We began with a nanobody of 116 residues whose position on its target was unresolved: the modelling could not place it anywhere with confidence. The target was the DNA mimic protein DMP19 C-terminal domain-containing protein from Verrucomicrobiota, possibly just one domain of it.

Target sequence: MNVDLAAQRAMDHLAKVGFDHLSESERILAAVWQFAAGVSNNGFAGYYTSRWADLAFYVPAALQQIGAAGLAEIDRQANALFGPDGPSPECKVRASQLQQLGGAVQRKLAALDDRYFDIKEDVDELLGTWFRRLSAAGSR

Starting nanobody: QVQLVESGGGLVRTGGSLRLSCAASGSILRGRPVKWYRQAPGLQREWIATIQVFSPSEYASSVEGRFTGSRENEETVYLYLNNLEPEDTAVYYCEVYDYRRRVSYWGQGTQVTVSS

Here is the predicted structure of the unmutated complex.
Amino acid sequence: MNVDLAAQRAMDHLAKVGFDHLSESERILAAVWQFAAGVSNNGFAGYYTSRWADLAFYVPAALQQIGAAGLAEIDRQANALFGPDGPSPECKVRASQLQQLGGAVQRKLAALDDRYFDIKEDVDELLGTWFRRLSAAGSR
Amino acid sequence: QVQLVESGGGLVRTGGSLRLSCAASGSILRGRPVKWYRQAPGLQREWIATIQVFSPSEYASSVEGRFTGSRENEETVYLYLNNLEPEDTAVYYCEVYDYRRRVSYWGQGTQVTVSS
Repeated sequence: MNVDLAAQRAMDHLAKVGFDHLSESERILAAVWQFAAGVSNNGFAGYYTSRWADLAFYVPAALQQIGAAGLAEIDRQANALFGPDGPSPECKVRASQLQQLGGAVQRKLAALDDRYFDIKEDVDELLGTWFRRLSAAGSR
Repeated sequence: QVQLVESGGGLVRTGGSLRLSCAASGSILRGRPVKWYRQAPGLQREWIATIQVFSPSEYASSVEGRFTGSRENEETVYLYLNNLEPEDTAVYYCEVYDYRRRVSYWGQGTQVTVSS
């Protein structure tokens, strides 16, 4: 099973049972795939205003697990712009948080977009490599 | 480098069906919406469908119920054209928007011709 199909299955399972009932590998797959797709396609601001960011609170930990430490730092800084409580897991609440934060935060998110696109870490490659290692370990 | 290639066009009779493909090189499709457009002779290119990941796909009213998109992997997106009418005759294009570079990538198009 390729990593994209595994991530799609993890997100389908997330919708059925919720985050707390996912395995650790499912949490990582869903969080990283949604983060990569959301930020790559829409920037951080667009990511946070969509359901793709419902797991935003978990993404820094998931990125660390796949070896994406630089991306984890970028995402931690993005999450921190929401204040000490971070981005809400509820999309409507999170969109309202972002709207209330104003233009200075929007400019900081745009700068983080630049850092995301300029970083040498390839999130797609790292997630794929991590998933292949996970699958190989399952054969012991 | 990014490449999109449409295929699957051809000549069919009214009421017929075709399957169009949009094939992408590399991982350009990962999570990105794929838009379908068509351009009939002498007319402007018109949007007809947006094929999305984990959100409902959207269709122009002129094709809704007759055209259905699918995404089997991050390399190819399909558009199934059913109950074709002569008015569907056009060159069909797929398009993917690159947010980082603020540009769209287009294929070269595939001709669909529907005869009476």

Nothing was tested at the bench, so every structure and every effect on binding here is a model's prediction. Residues are numbered sequentially along each chain, with no antibody numbering scheme. In each round, a script altered the best design so far, which we will call the template.

## Round 1: F54H

For the F54H variant, changed in the binder's CDR2, the interface was predicted to bind worse. A phenyl ring gave way to a smaller, polar one, but neither design had a dependable placement, so no contact could explain the drop. We kept the starting design.

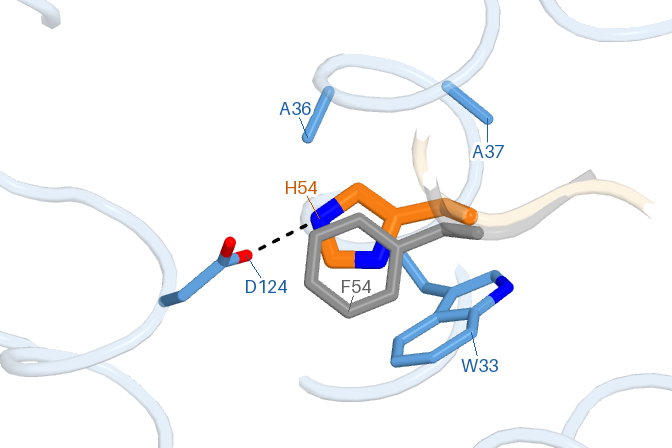
F54H near target W33, A36, A37 and D124, with the old binder laid onto the new pose; in close-ups the old side chain is gray, the new one orange and the target's residues blue. In every panel, a dashed line is a polar contact in that particular model; the discussion ignores those that don't recur across predictions.

## Round 2: F54R

When the binder took on F54R, its predicted engagement with the target was impaired. A long, positively charged side chain at this CDR2 position left the pose just as uncertain, with no contacts to interpret. The template stayed as it was.

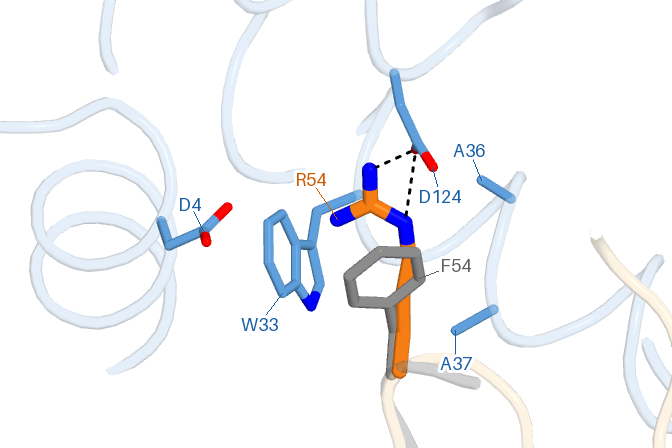
F54R with target D4, W33, A36, A37 and D124, the old binder laid onto the new pose.

## Round 3: R32Y and R100P

Together, R32Y in CDR1 and R100P in CDR3 likely made the nanobody a looser binder than the template. Each removed a positive charge, and proline also restricts the backbone. With the complex still unresolved, we could not blame either substitution in particular, and neither was kept.

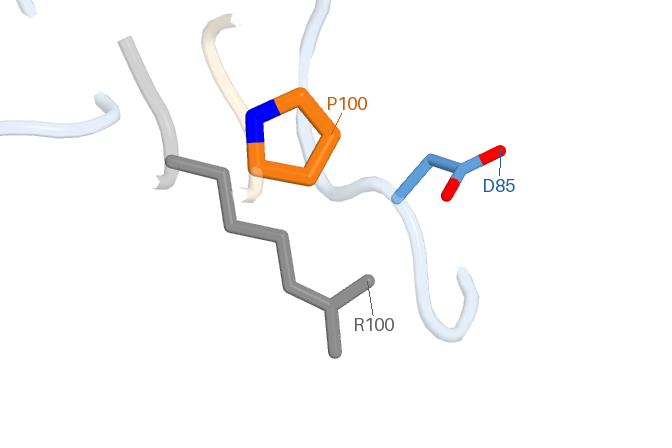
R100P with target D85, the old binder laid onto the new pose.

## Round 4: G31R

With G31R in CDR1, the interface was predicted to bind better, and now there was a pose we could read. Where glycine had offered no side chain, the binder's R31 formed salt bridges with target D4 and D124, lay against W33 and A37, and made a backbone hydrogen bond to N41.

Arginine plausibly suited this spot because its hydrocarbon stem can rest on a nonpolar surface while its charged tip reaches acidic groups. This design became the template.

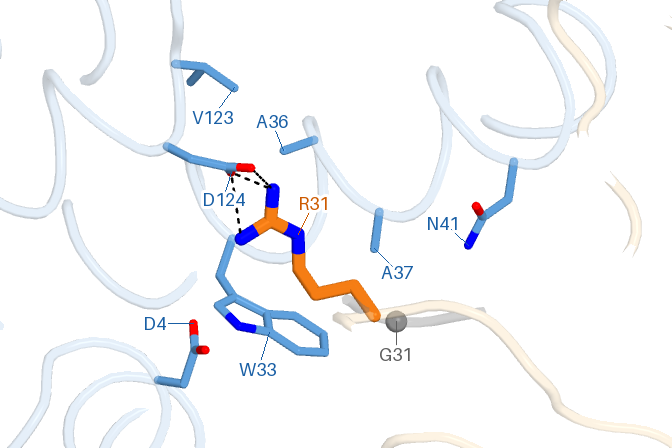
G31R among target D4, W33, A36, A37, N41, V123 and D124.

## Round 5: R31Y

Once the binder took on R31Y, its modelled engagement was severely impaired, and it no longer had a reliable position. Tyrosine can cover nonpolar surface and donate a hydrogen bond, but it cannot form arginine's salt bridges to target D4 and D124. Losing them was a likely cause, and R31 stayed.

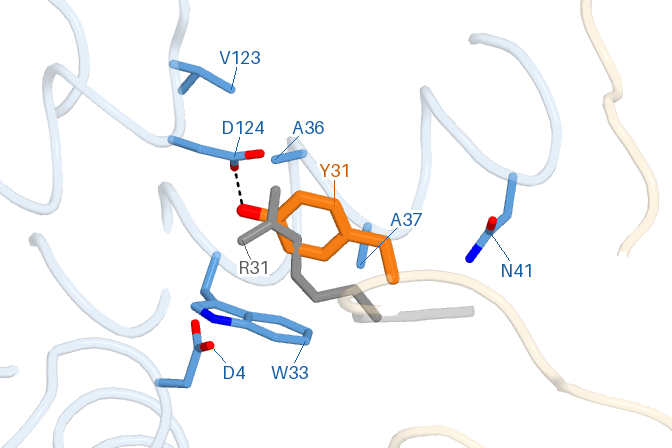
R31Y among target D4, W33, A36, A37, N41, V123 and D124.

## Round 6: F54H

F54H, this time alongside R31, likely made the nanobody a far looser binder than the template. The binder's F54 had rested against target M11, D12 and W52, whereas the histidine variant could not be placed with confidence. Perhaps this version of the interface depended on the larger, more hydrophobic ring. We retained F54.

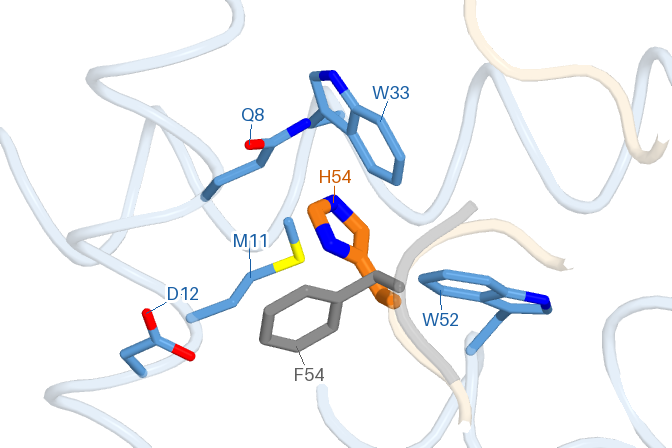
F54H with target Q8, M11, D12, W33 and W52, the variant laid onto the earlier design's pose.

## Round 7: P33I

For the P33I variant in CDR1, the interface was predicted to bind about the same. Proline had only grazed target N41, while isoleucine leaned on it and made a backbone hydrogen bond to it. Elsewhere, binder V53 picked up contact with target W52, but binder R30 stopped resting against target D124. The gains and the loss may have cancelled, and the template was unchanged.

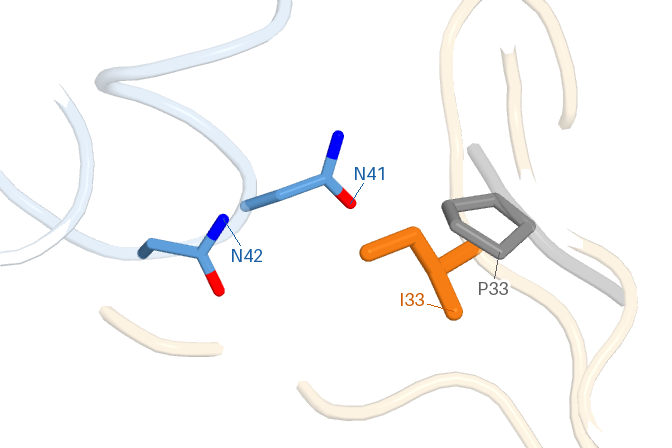
P33I beside target N41 and N42.

## Round 8: Y99R

With Y99R in CDR3, the binder's predicted engagement was greatly impaired. Its Y99 had nestled against target N41, N42, G43 and F117 and hydrogen-bonded to D113, and without it the pose became uncertain. Arginine might seem a natural partner for that aspartate, but the site apparently wanted a broad, flat ring with a polar tip. Y99 remained.

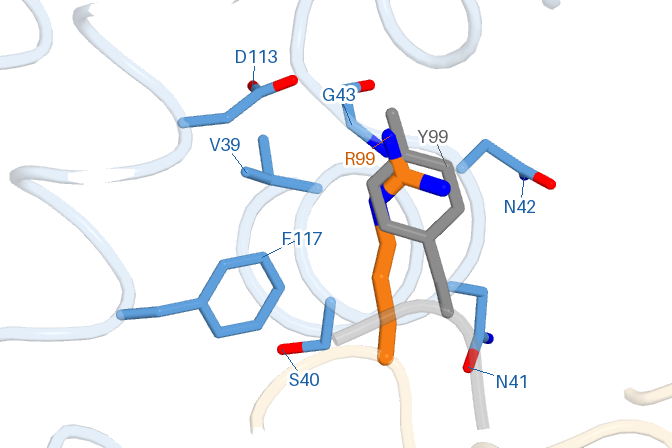
Y99R among target V39, S40, N41, N42, G43, D113 and F117.

## Round 9: R32N and F54A

The pair R32N in CDR1 and F54A in CDR2 likely made a much looser binder, and no trustworthy pose survived. Binder R32 had only brushed target N41, while F54 had lain against target M11, D12 and W52. That made the missing ring the more obvious suspect, although the round could not separate the two substitutions. Both were discarded.

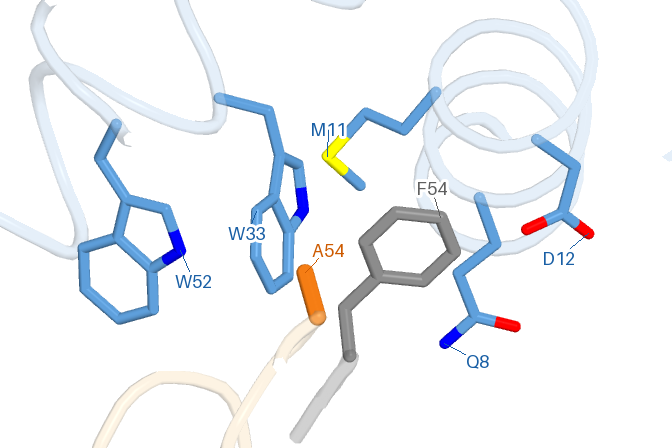
F54A with target Q8, M11, D12, W33 and W52.

## Round 10: R31W

For the R31W variant, the interface was predicted to bind far worse, with no settled placement. Tryptophan offered plenty of surface for target W33 and A37, but it is rigid and brings no charge to D4 or D124. As with tyrosine, aromatic bulk did not appear to stand in for arginine, which we kept.

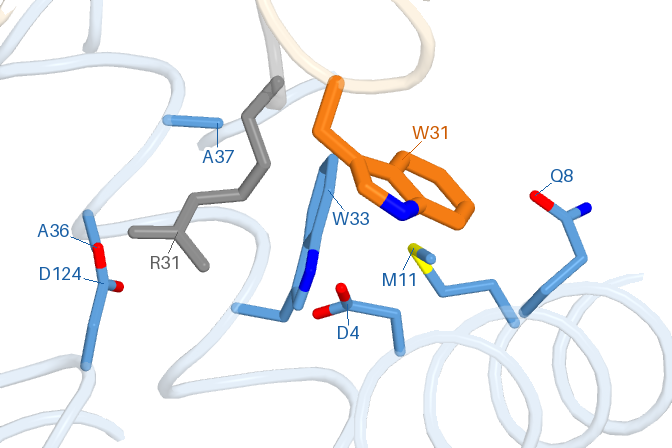
R31W among target D4, Q8, M11, W33, A36, A37 and D124.

## Round 11: R100M

When the binder took on R100M in CDR3, its computed engagement was sharply impaired and its position became doubtful. R100 had lain against target F117 and hydrogen-bonded to that residue's backbone. Methionine keeps a long, flexible chain but has no side-chain hydrogen-bond donor or charge, which suggested that arginine's polar end mattered. The template held.

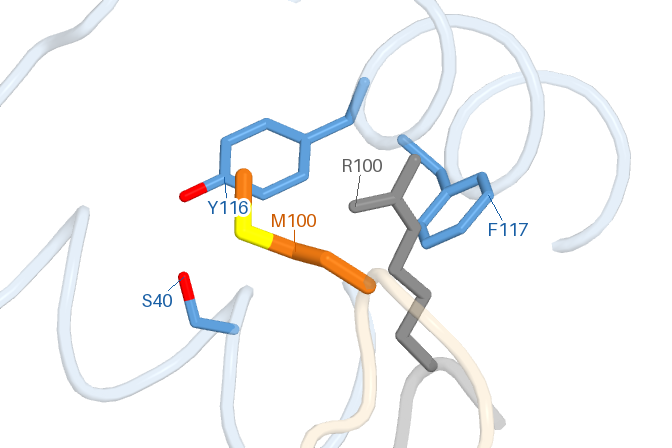
R100M near target S40, Y116 and F117.

## Round 12: Y99P

Y99P likely made the nanobody a far looser binder than the template, again without a credible pose. Proline could supply neither the hydroxyl for target D113 nor the broad face for N41, N42, G43 and F117, and it may also have bent CDR3. Like the arginine variant, this pointed to a need for tyrosine's shape and chemistry, so Y99 stayed.

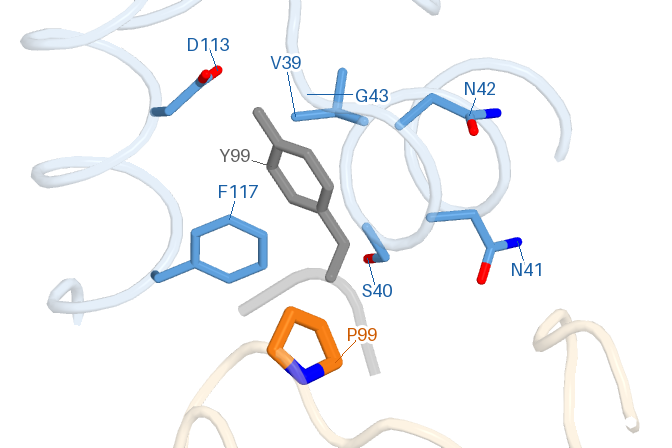
Y99P among target V39, S40, N41, N42, G43, D113 and F117.

## Round 13: P33I and S55P

With P33I in CDR1 and S55P in CDR2, the interface was predicted to bind better. Binder I33 again replaced a glancing touch on target N41 with closer packing and a backbone hydrogen bond, and now it also reached target W52. Binder S55 had made no lasting contact, but P55 met that same tryptophan. Nearby, binder R31 gained contact with target A36, binder V53 with target Q8, and binder F54 with target Q34.

Since P33I alone had made little difference, the gain seemed to need S55P, either by itself or in partnership with the isoleucine. Proline may have stiffened CDR2 in a useful shape. Both went into the new template.

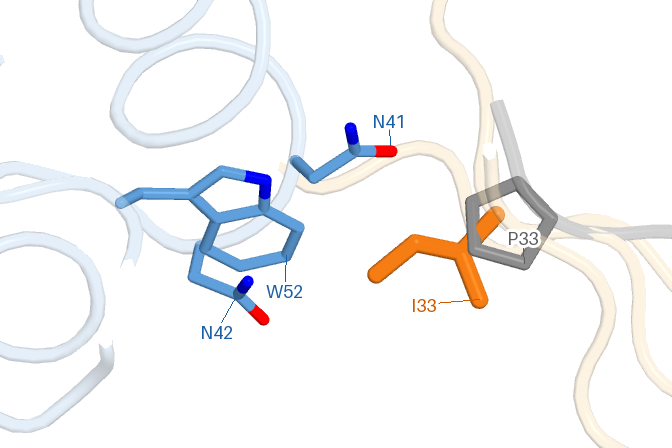
P33I with target N41, N42 and W52.

## Round 14: I33L

With I33L, the binder's predicted engagement was essentially preserved. Leucine made the same backbone hydrogen bond to target N41 and touched N41 and W52 just as isoleucine had. The exact branching of this hydrophobic side chain seemed unimportant, and the template kept I33.

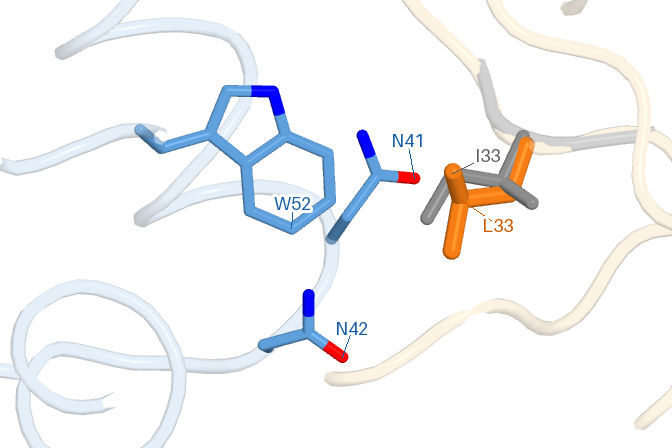
I33L with target N41, N42 and W52.

## Round 15: F54H

F54H, now on the template carrying R31, I33 and P55, likely made a tighter binder. Phenylalanine had touched target M11, Q34, R51 and W52, with a backbone hydrogen bond to W52. Histidine kept the packing against M11 and W52, let go of Q34, and formed a hydrogen bond to D12, while its link to R51 became a backbone hydrogen bond in place of the one to W52.

The neighbours adjusted too. Binder V53 traded its packing against target Q8 for a backbone hydrogen bond and gained contact with target A37 and W52, while binder I33 and P55 lost touch with W52.

This same substitution had lowered predicted binding in rounds 1 and 6. A reasonable inference is that I33 and P55 had set up the loops so that histidine could use its polar ring, satisfying an aspartate that phenylalanine could not. We carried H54 forward.

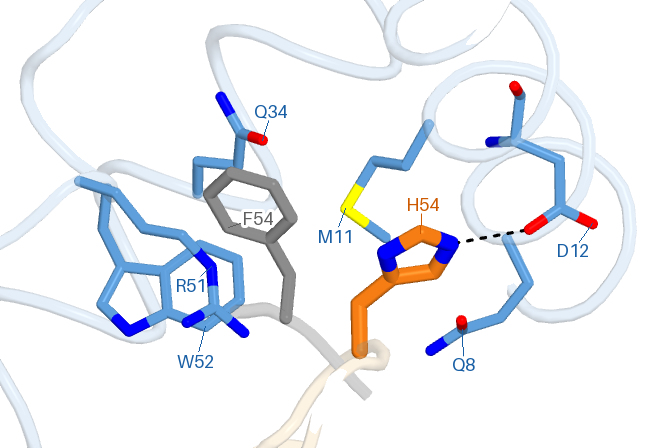
F54H among target Q8, M11, D12, Q34, R51 and W52.

## Round 16: R31M

For the R31M variant, the interface was predicted to bind far worse, and the placement could no longer be trusted. In this template, binder R31 lay along target W33, A36 and A37, made a backbone hydrogen bond to N41 and formed a salt bridge with D124. Methionine mimics arginine's flexible stem without its charge. Together with the tyrosine and tryptophan results, this argued that the positive tip was important, and R31 stayed.

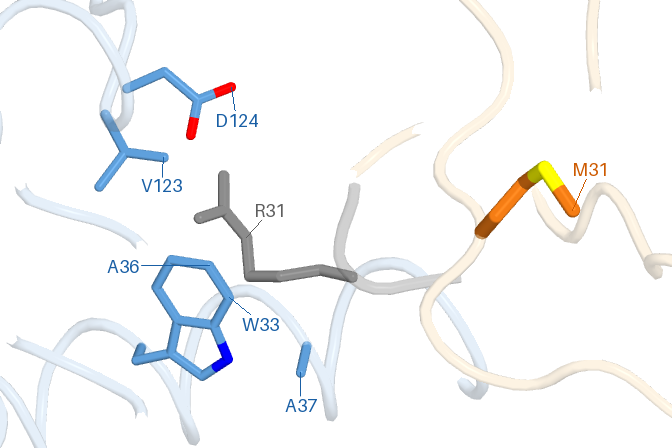
R31M with target W33, A36, A37, V123 and D124, the variant laid onto the earlier design's pose.

## Round 17: R30H

When the binder took on R30H in CDR1, its predicted engagement was heavily impaired, even though it kept a readable pose. Histidine still touched target D4 and D124, but arginine's salt bridges to them became ordinary hydrogen bonds. Binder V53 also lost its backbone hydrogen bond to target Q8 and its contacts with A37 and W52.

In exchange, V53 rested against Q8, binder I33 regained target W52, and binder H54 made a backbone hydrogen bond to it. These evidently did not compensate, probably because the shorter, mostly neutral histidine was a poor partner for two aspartates. We kept R30.

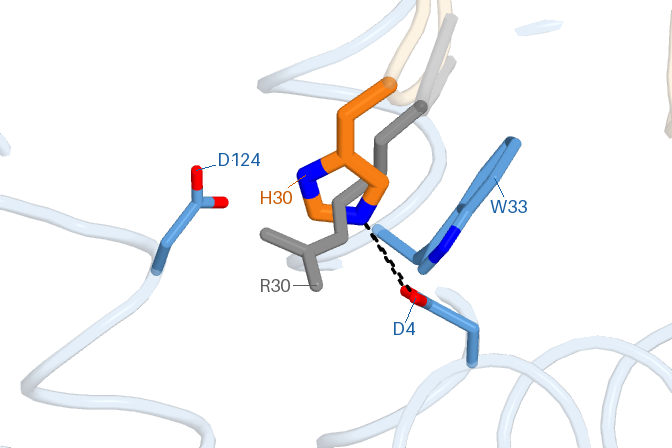
R30H with target D4, W33 and D124.

## What this target wanted

The best design overall came from round 15 and carried G31R, P33I, F54H and S55P. It was predicted to bind far better than the starting nanobody, with a confidently modelled interface.

Final nanobody: QVQLVESGGGLVRTGGSLRLSCAASGSILRRRIVKWYRQAPGLQREWIATIQVHPPSEYASSVEGRFTGSRENEETVYLYLNNLEPEDTAVYYCEVYDYRRRVSYWGQGTQVTVSS

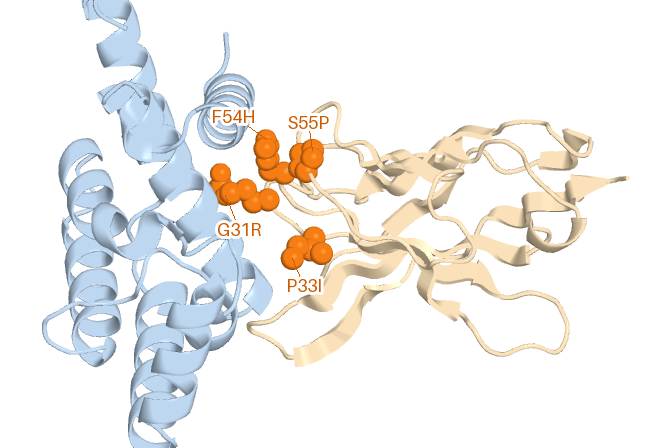
The whole final complex, with the target pale blue, the binder pale orange and the side chains that differ from the start as orange spheres.

The predictions favored, first, arginines at binder positions 30 and 31. R30 paired with target D4 and D124, while R31 paired with D124 and laid its stem over the helical surface at W33, A36 and A37. Beside them, isoleucine or leucine at binder position 33 served equally well against target N41, and the framework's E74 touched target D4.

In CDR2, they favored a ring at position 54 against target M11 and W52, with histidine preferred for its hydrogen bond to D12 only once I33 and P55 were present. P55 ended with no listed contact of its own, so any benefit was probably through loop shape. Binder Q52, V53 and P56 completed this patch around target Q8, A37, R51 and W52, though they were never varied.

In CDR3, they favored tyrosine at 99, spanning target N41 through G43 and F117 and bonding to D113, and arginine at 100, which finished against F117 with a salt bridge to D118.

What the predictions warned against was replacing the arginines at 30, 31 or 100 with neutral side chains, giving up the ring at 99, and assuming that a substitution at 54 would behave the same way whatever its neighbours.